Scientist: What does the starting design grip? It is an antibody Fv against UDP-glucose 4-epimerase from Paraburkholderia.

Target: MSLNGTISGAAWTVIAETVPAPQGGFGCRIHVSYAPPEAQFTREFTHHSTFENETTAILEGLREGVLWVELKTRRAFHM

Starting design: VH: DVQLQESGPSLVKPSQTLSLTCSVTGDSVSSGQWSWIRKFPGNRLEYMGYVLSSGNTYYNPSLKSRISITRDTSKNQYYLDLNSVTTEDTATYYCANFFLDYWGQGTLVTVSA VL: DIVLTQSPATLSVTPGNSVSLSCRASQSIDGSLHWYQQKSHESPRLLIKYVTSRLSGIPSRFSGSGSGTDFTLSINSVETEDFGMYFCQQFYDMPVTFGGGTKLEIK

A model of the two together, with the target as the first chain:
Amino acid sequence: MSLNGTISGAAWTVIAETVPAPQGGFGCRIHVSYAPPEAQFTREFTHHSTFENETTAILEGLREGVLWVELKTRRAFHM
Amino acid sequence: DVQLQESGPSLVKPSQTLSLTCSVTGDSVSSGQWSWIRKFPGNRLEYMGYVLSSGNTYYNPSLKSRISITRDTSKNQYYLDLNSVTTEDTATYYCANFFLDYWGQGTLVTVSA
Amino acid sequence: DIVLTQSPATLSVTPGNSVSLSCRASQSIDGSLHWYQQKSHESPRLLIKYVTSRLSGIPSRFSGSGSGTDFTLSINSVETEDFGMYFCQQFYDMPVTFGGGTKLEIK
């Protein structure tokens, strides 16, 4: 049905899934999992753009998810 | 097409460990993310946890560390162990993929003395 | 945990009429709201994901709407095969949670 992809680091996993956009093309839902047990969390969000190509949507979704994890784990923002 | 099927005992005594198997066809257990869900009498659904392709797991805190989800990639199966069961663990147990769009048929497990 | 409250608990409807099923989340869930149908002795069947995205093979009489905390599943011109239980589900934050369900039954 939809395309999905996964990329992992030692302490985190990013999973992306495409969603058909109403006006054509593909959006991307991004699932982030951070594994360390005392700080385990997950978050789901949508990539800010839509794409013509499903593969591009997955690659850009994974990229945005990894960036999100890097920012959150480096304490660049209060959480 | 992904298909999932639960197997295991239908009756377990209190204080024992409930152990179920999910057999997966049409996809590889090692490369996917997989879940367990249960449905209590009265139609309440509870998400139990998942195992990711990395081997990392999430367990619902409601299960108070009684739960374990493991895999055997050579058999293309993953497993649920729920320790120290009580009659309150009587439910229909489902395996499903991470996105919860492919579900097994469900298996009723009754916990009774 | 994010609580999903479904209402009404039971809907009685004559086939051909339209219905709306409500799901309210205890906090905003950023569109991570999905709808399932479950008939007696069957596993849940995903109908709509991400509020509005209908899965392949699901009749167009099913549609979803809502945002923030308030979501609706609409069934236009209910058919006899539509009777059963309907659940909403969120995947915004763990644990994944489900609503208590709405039973759709023939009037």
């Amino acid at each position: 049905m939809s395309l999905n992809g996964t990329i992992s680091g030692a302490a985190w996993t990013v999973i992306a899934e495409t969603v058909p956009a109403p006006q054509g093309g593909f959006g991307c839902r991004i699932h982030v999992s951070y594994a360390p047990p005392e700080a385990q969390f997950t978050r789901e969000f949508t990539h800010h753009s839509t794409f013509e190509n499903e593969t591009t949507a997955i690659l850009e979704g994974l990229r945005e998810g990894v960036l999100w994890v890097e920012l959150k784990t480096r304490r660049a923002f209060h959480m | 097409d992904v298909q999932l099927q639960e197997s295991g005992p239908s009756l377990v005594k209190p204080s024992q460990t409930l152990s179920l198997t999910c057999s997966v066809t049409g996809d590889s257990v090692s490369s996917g993310q997989w879940s367990w869900i249960r449905k209590f009498p009265g139609n309440r659904l509870e998400y139990m946890g998942y195992v990711l392709s990395s081997g990392n797991t999430y367990y619902n805190p409601s299960l108070k560390s009684r739960i374990s989800i493991t895999r055997d990639t050579s058999k293309n199966q993953y497993y649920l162990d729920l320790n120290s069961v009580t009659t309150e663990d009587t439910a229909t147990y489902y395996c499903a993929n991470f996105f919860l769009d492919y579900w097994g048929q469900g298996t009723l497990v009754t916990v009774s003395a | 945990d994010i609580v999903l409250t479904q209402s009404p608990a039971t809907l009685s409807v004559t086939p051909g009429n339209s219905v709306s099923l409500s799901c309210r989340a205890s906090q905003s869930i950023d569109g991570s709201l999905h709808w399932y149908q479950q008939k007696s002795h069957e596993s849940p069947r995903l109908l709509i994901k991400y509020v509005t995205s209908r899965l392949s093979g699901i009749p167009s009489r099913f549609s979803g709407s809502g945002s923030g905390t308030d979501f609706t599943l609409s069934i236009n011109s209910v058919e006899t095969e539509d009777f059963g239980m309907y659940f909403c589900q969120q995947f915004y934050d763990m644990p994944v949670t489900f609503g208590g369900g709405t039973k759709l039954e023939i009037k």

Colleague: It lies across the target's strands. Numbering sequentially along each chain, light-chain Y50 hydrogen-bonds to target E17, H31 and E44, and light-chain K49 forms a salt bridge with target E17. Heavy-chain Q33, F98 and F99 gather around target I15. All structures and outcomes here come from computation, not measurement.

Scientist: Light-chain Y50 also rests on target V19 and R29, light-chain S56 grazes target M1, and light-chain Y92 leans on target R43. Do light-chain Y50E, S56N and Y92R compromise recognition?

Colleague: Yes, predicted recognition is severely compromised, so the start remains our baseline. No reliable pose emerges. Glutamate beside target E17 and E44 may be repelled, though the substitutions aren't separated.

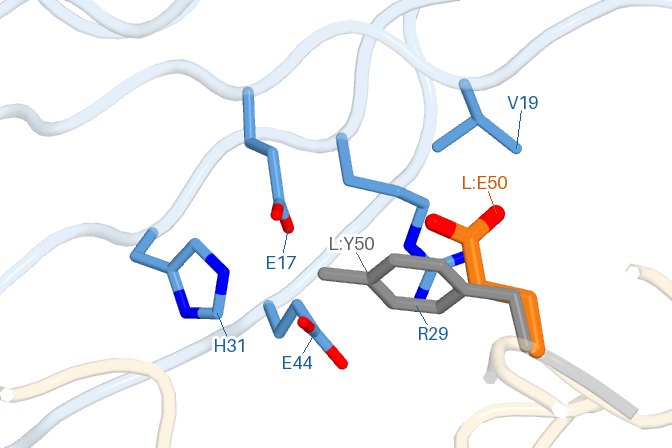
Light-chain Y50E laid onto the earlier pose, with the old side chain gray, the new one orange, and target residues including E17, H31 and E44 blue. Each close-up shows one of several predicted models, with close polar atoms joined by dashes; the text goes by what most predictions agree on, which may be fewer bonds.

Scientist: Heavy-chain Y58 brushes target Q40, and light-chain M94 rests on target T42. Should I prioritize heavy-chain Y58F with light-chain M94F?

Colleague: Yes, predicted binding rises, and this becomes the baseline. Heavy-chain F58 settles against target S33, Y34, A35, Q40 and T42, while light-chain F94 adds a backbone hydrogen bond to target T42. Broader packing probably helps, but either substitution could be responsible.

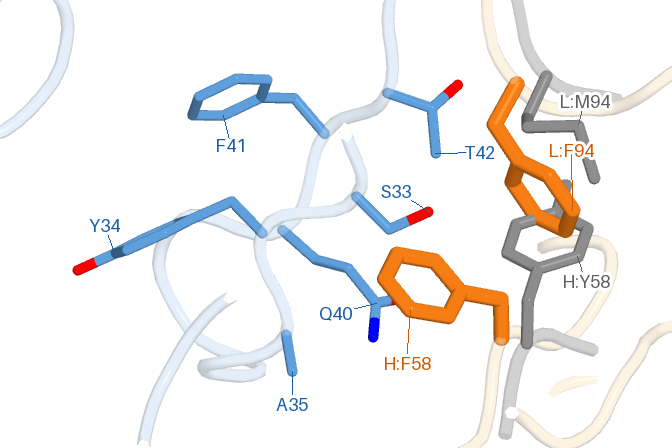
Heavy-chain Y58F and light-chain M94F beside target S33, Y34, A35, Q40 and T42.

Scientist: Heavy-chain S53 grazes target T6, and light-chain F91 now skims target H31, T42 and E44. With heavy-chain S53G and light-chain F91R, does the candidate hold on as well?

Colleague: Yes, and even better in the prediction, so both carry forward. The glycine makes no lasting contact, while the arginine forms a salt bridge with target E44. Complementing that acidic patch is a plausible reason.

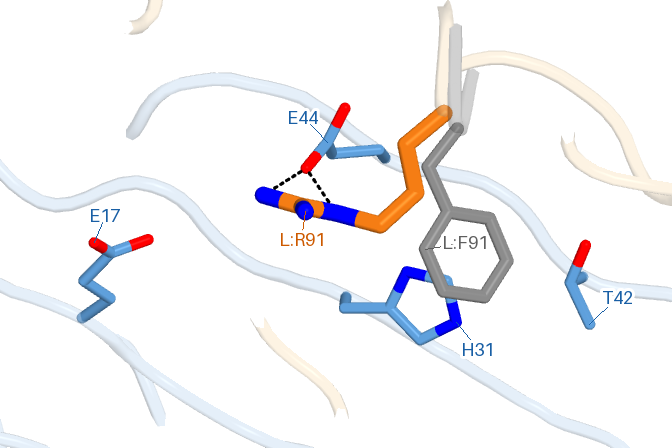
Light-chain F91R near target E17, H31, T42 and E44.

Scientist: Do heavy-chain F58L and light-chain R91M compromise recognition? They replace the ring on the target's S33 patch and the bridge to target E44.

Colleague: Yes, modelled recognition weakens, and the baseline stays. Leucine only brushes the patch, and methionine lies against target H31 with no charge to offer. Both losses may matter.

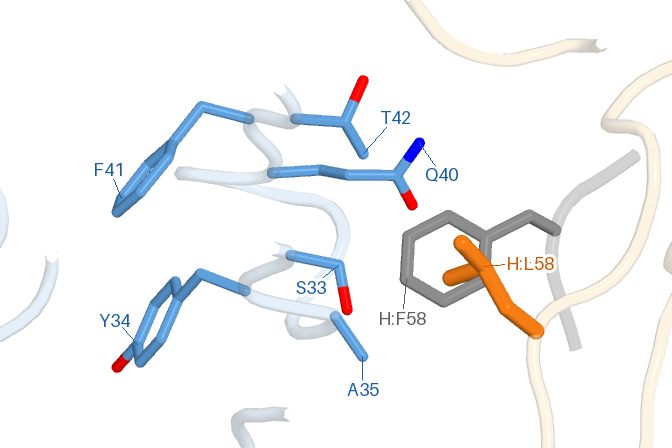
Heavy-chain F58L beside target S33, A35, Q40 and T42.

Scientist: Heavy-chain F58 covers that patch, while heavy-chain D101 has no stable contact. Should I prioritize heavy-chain F58Y with D101K?

Colleague: No, predicted binding falls, so neither is kept. Tyrosine retains the packing and adds hydrogen bonds to the backbone of target Y34 and A35, while lysine finds no steady partner. The contacts don't explain the decline.

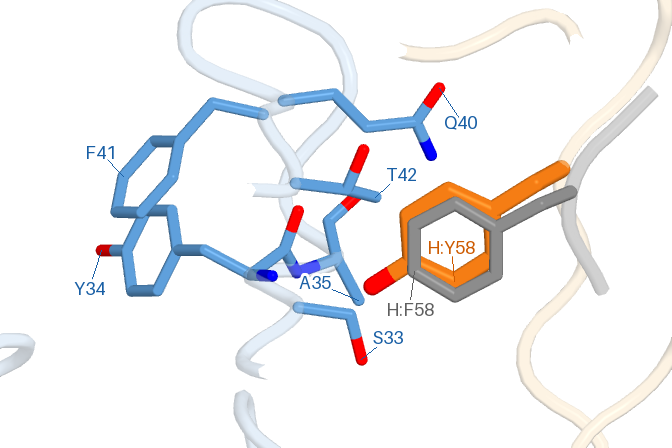
Heavy-chain F58Y beside target S33, Y34, A35 and Q40.

Scientist: Suppose heavy-chain F58Y comes with light-chain V51A and R91F. The valine has no regular contact, and the arginine pairs with target E44. Does that hold on as well?

Colleague: No, it is predicted to hold far less well, and we keep the baseline. The pose shifts, the tyrosine reaches target T13, and backbone hydrogen bonds to target Q40 and R29 disappear. Light-chain F91 meets target H31; losing the positive charge there may contribute.

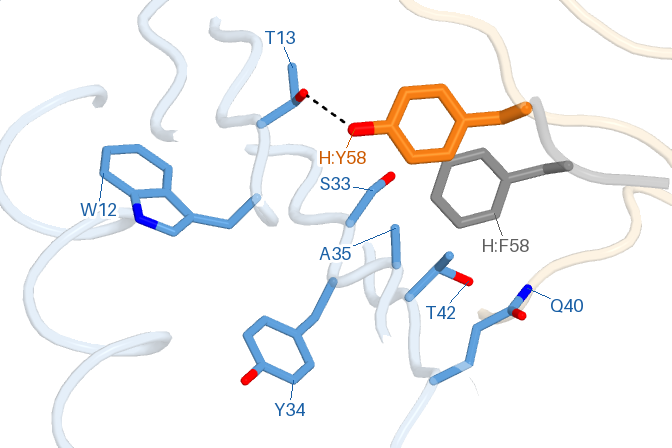
Heavy-chain F58Y near target T13, S33 and A35.

Scientist: Heavy-chain L52 rests on target T13, light-chain S53 grazes target V19, and light-chain D93 has no steady partner. Does heavy-chain L52S with light-chain S53L and D93H compromise recognition?

Colleague: No, predicted recognition improves, and all three join the baseline. Light-chain L53 nestles against target V19 and P20, while the new serine and histidine make no lasting contact. Leucine suits that nonpolar surface, although its contribution isn't isolated.

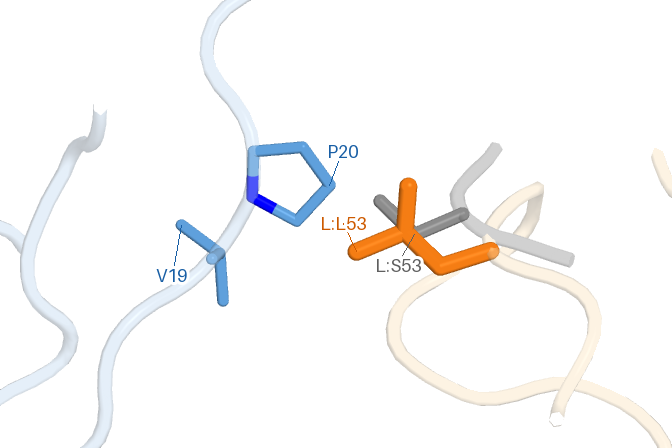
Light-chain S53L beside target V19 and P20.

Scientist: Heavy-chain F58 covers its patch, heavy-chain F99 contacts target N4, I15 and E17, and light-chain S32 hydrogen-bonds to target E44. Should I prioritize heavy-chain F58R and F99R with light-chain S32K?

Colleague: No, set it aside; computed binding falls sharply. There is no trustworthy pose to interpret, but long charged side chains may be poor replacements for the two packing rings, even with target acids nearby.

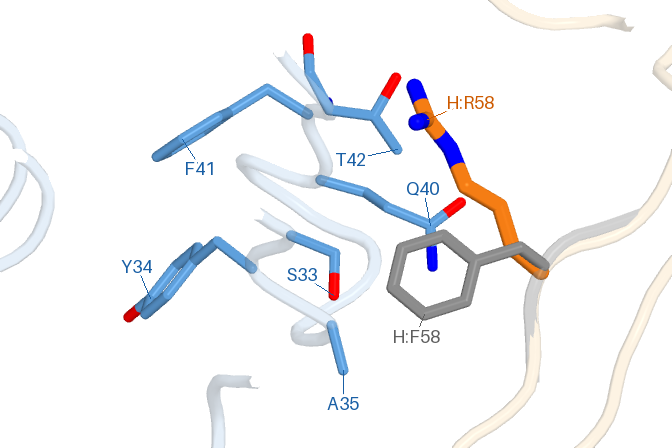
Heavy-chain F58R laid onto the earlier pose, near target S33, Y34, A35 and Q40.

Scientist: Heavy-chain Y50 now only skims target S33 and T42, while light-chain L53 covers target V19 and P20. Does a candidate with heavy-chain Y50S and light-chain L53A hold on as well?

Colleague: Yes, about as well in the prediction, and the baseline is unchanged. Neither small residue keeps a steady contact, but heavy-chain Q33 gains a hydrogen bond to target S33, and light-chain Y92 meets target E44. The leucine's packing therefore seems dispensable, or can be offset elsewhere.

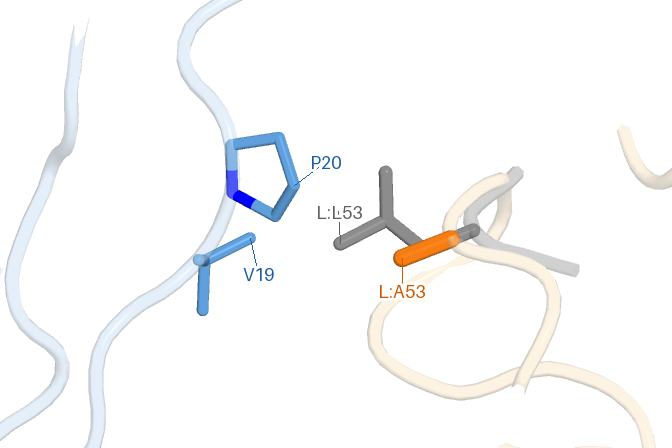
Light-chain L53A beside target V19 and P20.

Scientist: Does heavy-chain Y50D with light-chain R91L and F94K compromise recognition? In this baseline all three old residues touch lightly: tyrosine at target S33 and T42, arginine at target H31 and E44, phenylalanine at target T42.

Colleague: Yes, predicted recognition suffers greatly, so none is kept. The lysine hydrogen-bonds to target S33 and T42, the leucine meets target H31, and the aspartate has no stable partner. Meanwhile heavy-chain F58 loses target S33, Y34 and A35, which may outweigh the new bonds.

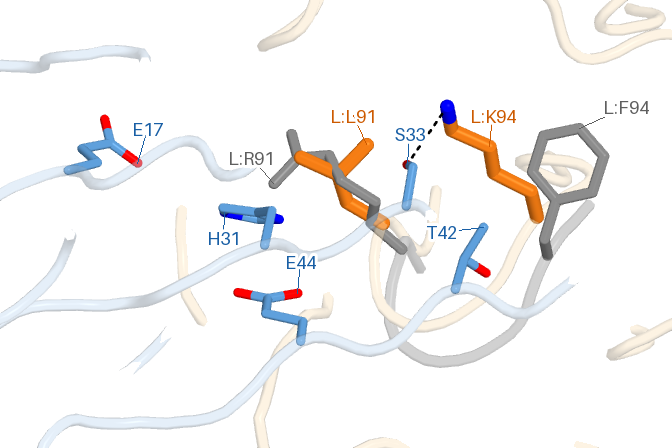
Light-chain F94K and R91L near target H31, S33, T42 and E44.

Scientist: Heavy-chain F98 presses on target I15 and H31, and light-chain D30 makes a salt bridge and backbone hydrogen bond with target R29. Should I prioritize heavy-chain F98P with light-chain D30Y?

Colleague: No, expected binding drops steeply, and the baseline stands. Proline only grazes target I15, and tyrosine keeps the backbone bond without the salt bridge. Light-chain Y50 also loses its hydrogen bond to target E44. Lost packing and lost charge pairing are both plausible causes.

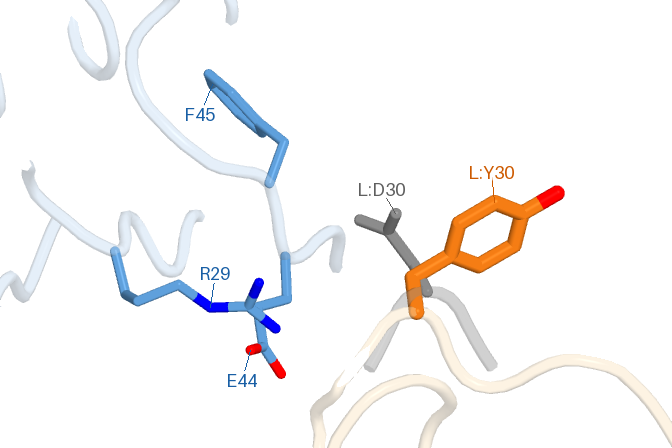
Light-chain D30Y near target R29, E44 and F45.

Scientist: Heavy-chain F99 lies on target N4, I15 and E17, and light-chain Y50 bonds to target E17, H31 and E44. With heavy-chain F99V and light-chain Y50F, is the hold as good?

Colleague: No, the modelled hold is far weaker, so both are dropped. Phenylalanine still packs but lacks the hydroxyl for those hydrogen bonds, and valine scarcely reaches target E17. Light-chain R91 gains salt bridges to target E17 and E44, apparently too little compensation.

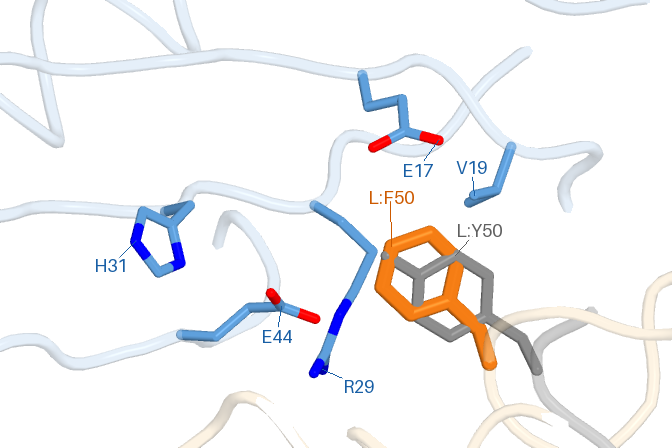
Light-chain Y50F among target E17, V19, R29, H31 and E44.

Scientist: Heavy-chain S31 has no lasting contact, while heavy-chain F58 spans target S33, Y34, A35, Q40 and T42. Do heavy-chain S31R and F58W compromise recognition?

Colleague: Yes, predicted recognition declines, and the baseline stays. Arginine just brushes target N4, and tryptophan packs only against target Q40. The larger ring may not fit the patch.

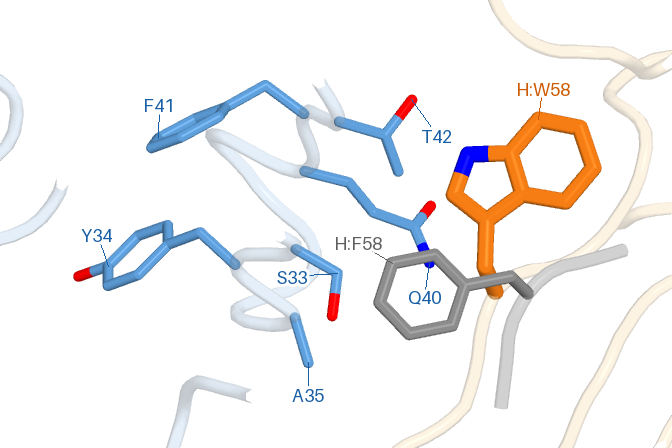
Heavy-chain F58W beside target S33, Y34, A35 and Q40.

Scientist: Heavy-chain Q33 rests on target I15, and light-chain Y50 links target E17, H31 and E44. Should I prioritize heavy-chain Q33L with light-chain Y50E?

Colleague: No, keep the baseline; predicted binding falls heavily, with no dependable pose. Both candidates carrying this glutamate behave alike, which suggests repulsion by the target's acids, though neither tests it alone.

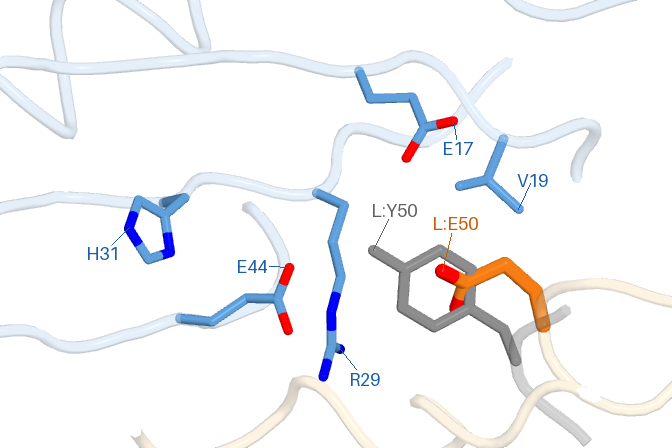
Light-chain Y50E with target E17, V19, R29, H31 and E44.

Scientist: Take heavy-chain F58Y with light-chain S32N and L53S. The old residues meet the target's S33 patch, its E44, and its V19 and P20, respectively. Does this hold on as well?

Colleague: No, it is predicted to hold much less well and isn't kept. Tyrosine retains most of the packing, asparagine still bonds to target E44, and serine merely skims target V19. These modest changes don't explain so large a drop.

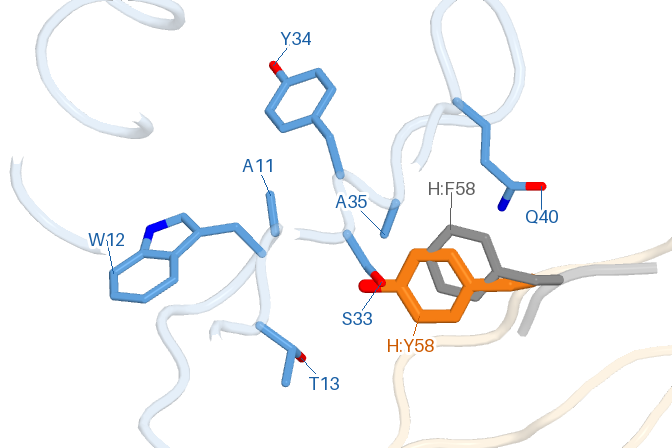
Heavy-chain F58Y near target T13, S33, Y34, A35 and Q40.

Scientist: Which design comes out best overall?

Colleague: The one carrying heavy-chain L52S, S53G and Y58F with light-chain S53L, F91R, D93H and M94F. Its predicted binding is far better than the start's, and its interface is confidently modelled.

Final design: VH: DVQLQESGPSLVKPSQTLSLTCSVTGDSVSSGQWSWIRKFPGNRLEYMGYVSGSGNTFYNPSLKSRISITRDTSKNQYYLDLNSVTTEDTATYYCANFFLDYWGQGTLVTVSA VL: DIVLTQSPATLSVTPGNSVSLSCRASQSIDGSLHWYQQKSHESPRLLIKYVTLRLSGIPSRFSGSGSGTDFTLSINSVETEDFGMYFCQQRYHFPVTFGGGTKLEIK

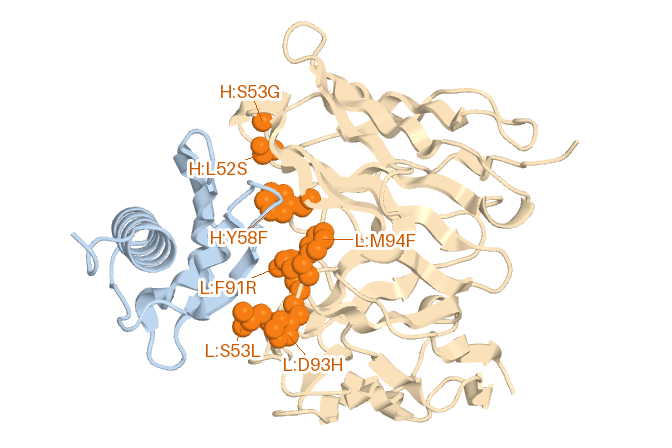
The whole final complex, with the target pale blue, the binder pale orange, and side chains that differ from the start as orange spheres.

Scientist: So what does this target want from a binder?

Colleague: The predictions favor aromatic packing across its strands, supported by matched polar groups, though substitutions came in combinations and individual roles are inferred. They favor tyrosine at light-chain 50, bonding to target E17, H31 and E44, and phenylalanines at heavy-chain 98 and 99 around target I15. At heavy-chain 58, candidates with phenylalanine outdo those with leucine, tyrosine, tryptophan or arginine.

Around that core, the favored design has light-chain D30 paired with target R29, light-chain K49 with target E17, and light-chain S32 with target E44. Arginine is favored at light-chain 91, although its salt bridge comes and goes. Leucine at light-chain 53 suits target V19 and P20 but appears optional.

The predictions argue against putting an acid at light-chain 50, shrinking or charging the central rings, or assuming that extra hydrogen bonds and salt bridges will repay lost packing.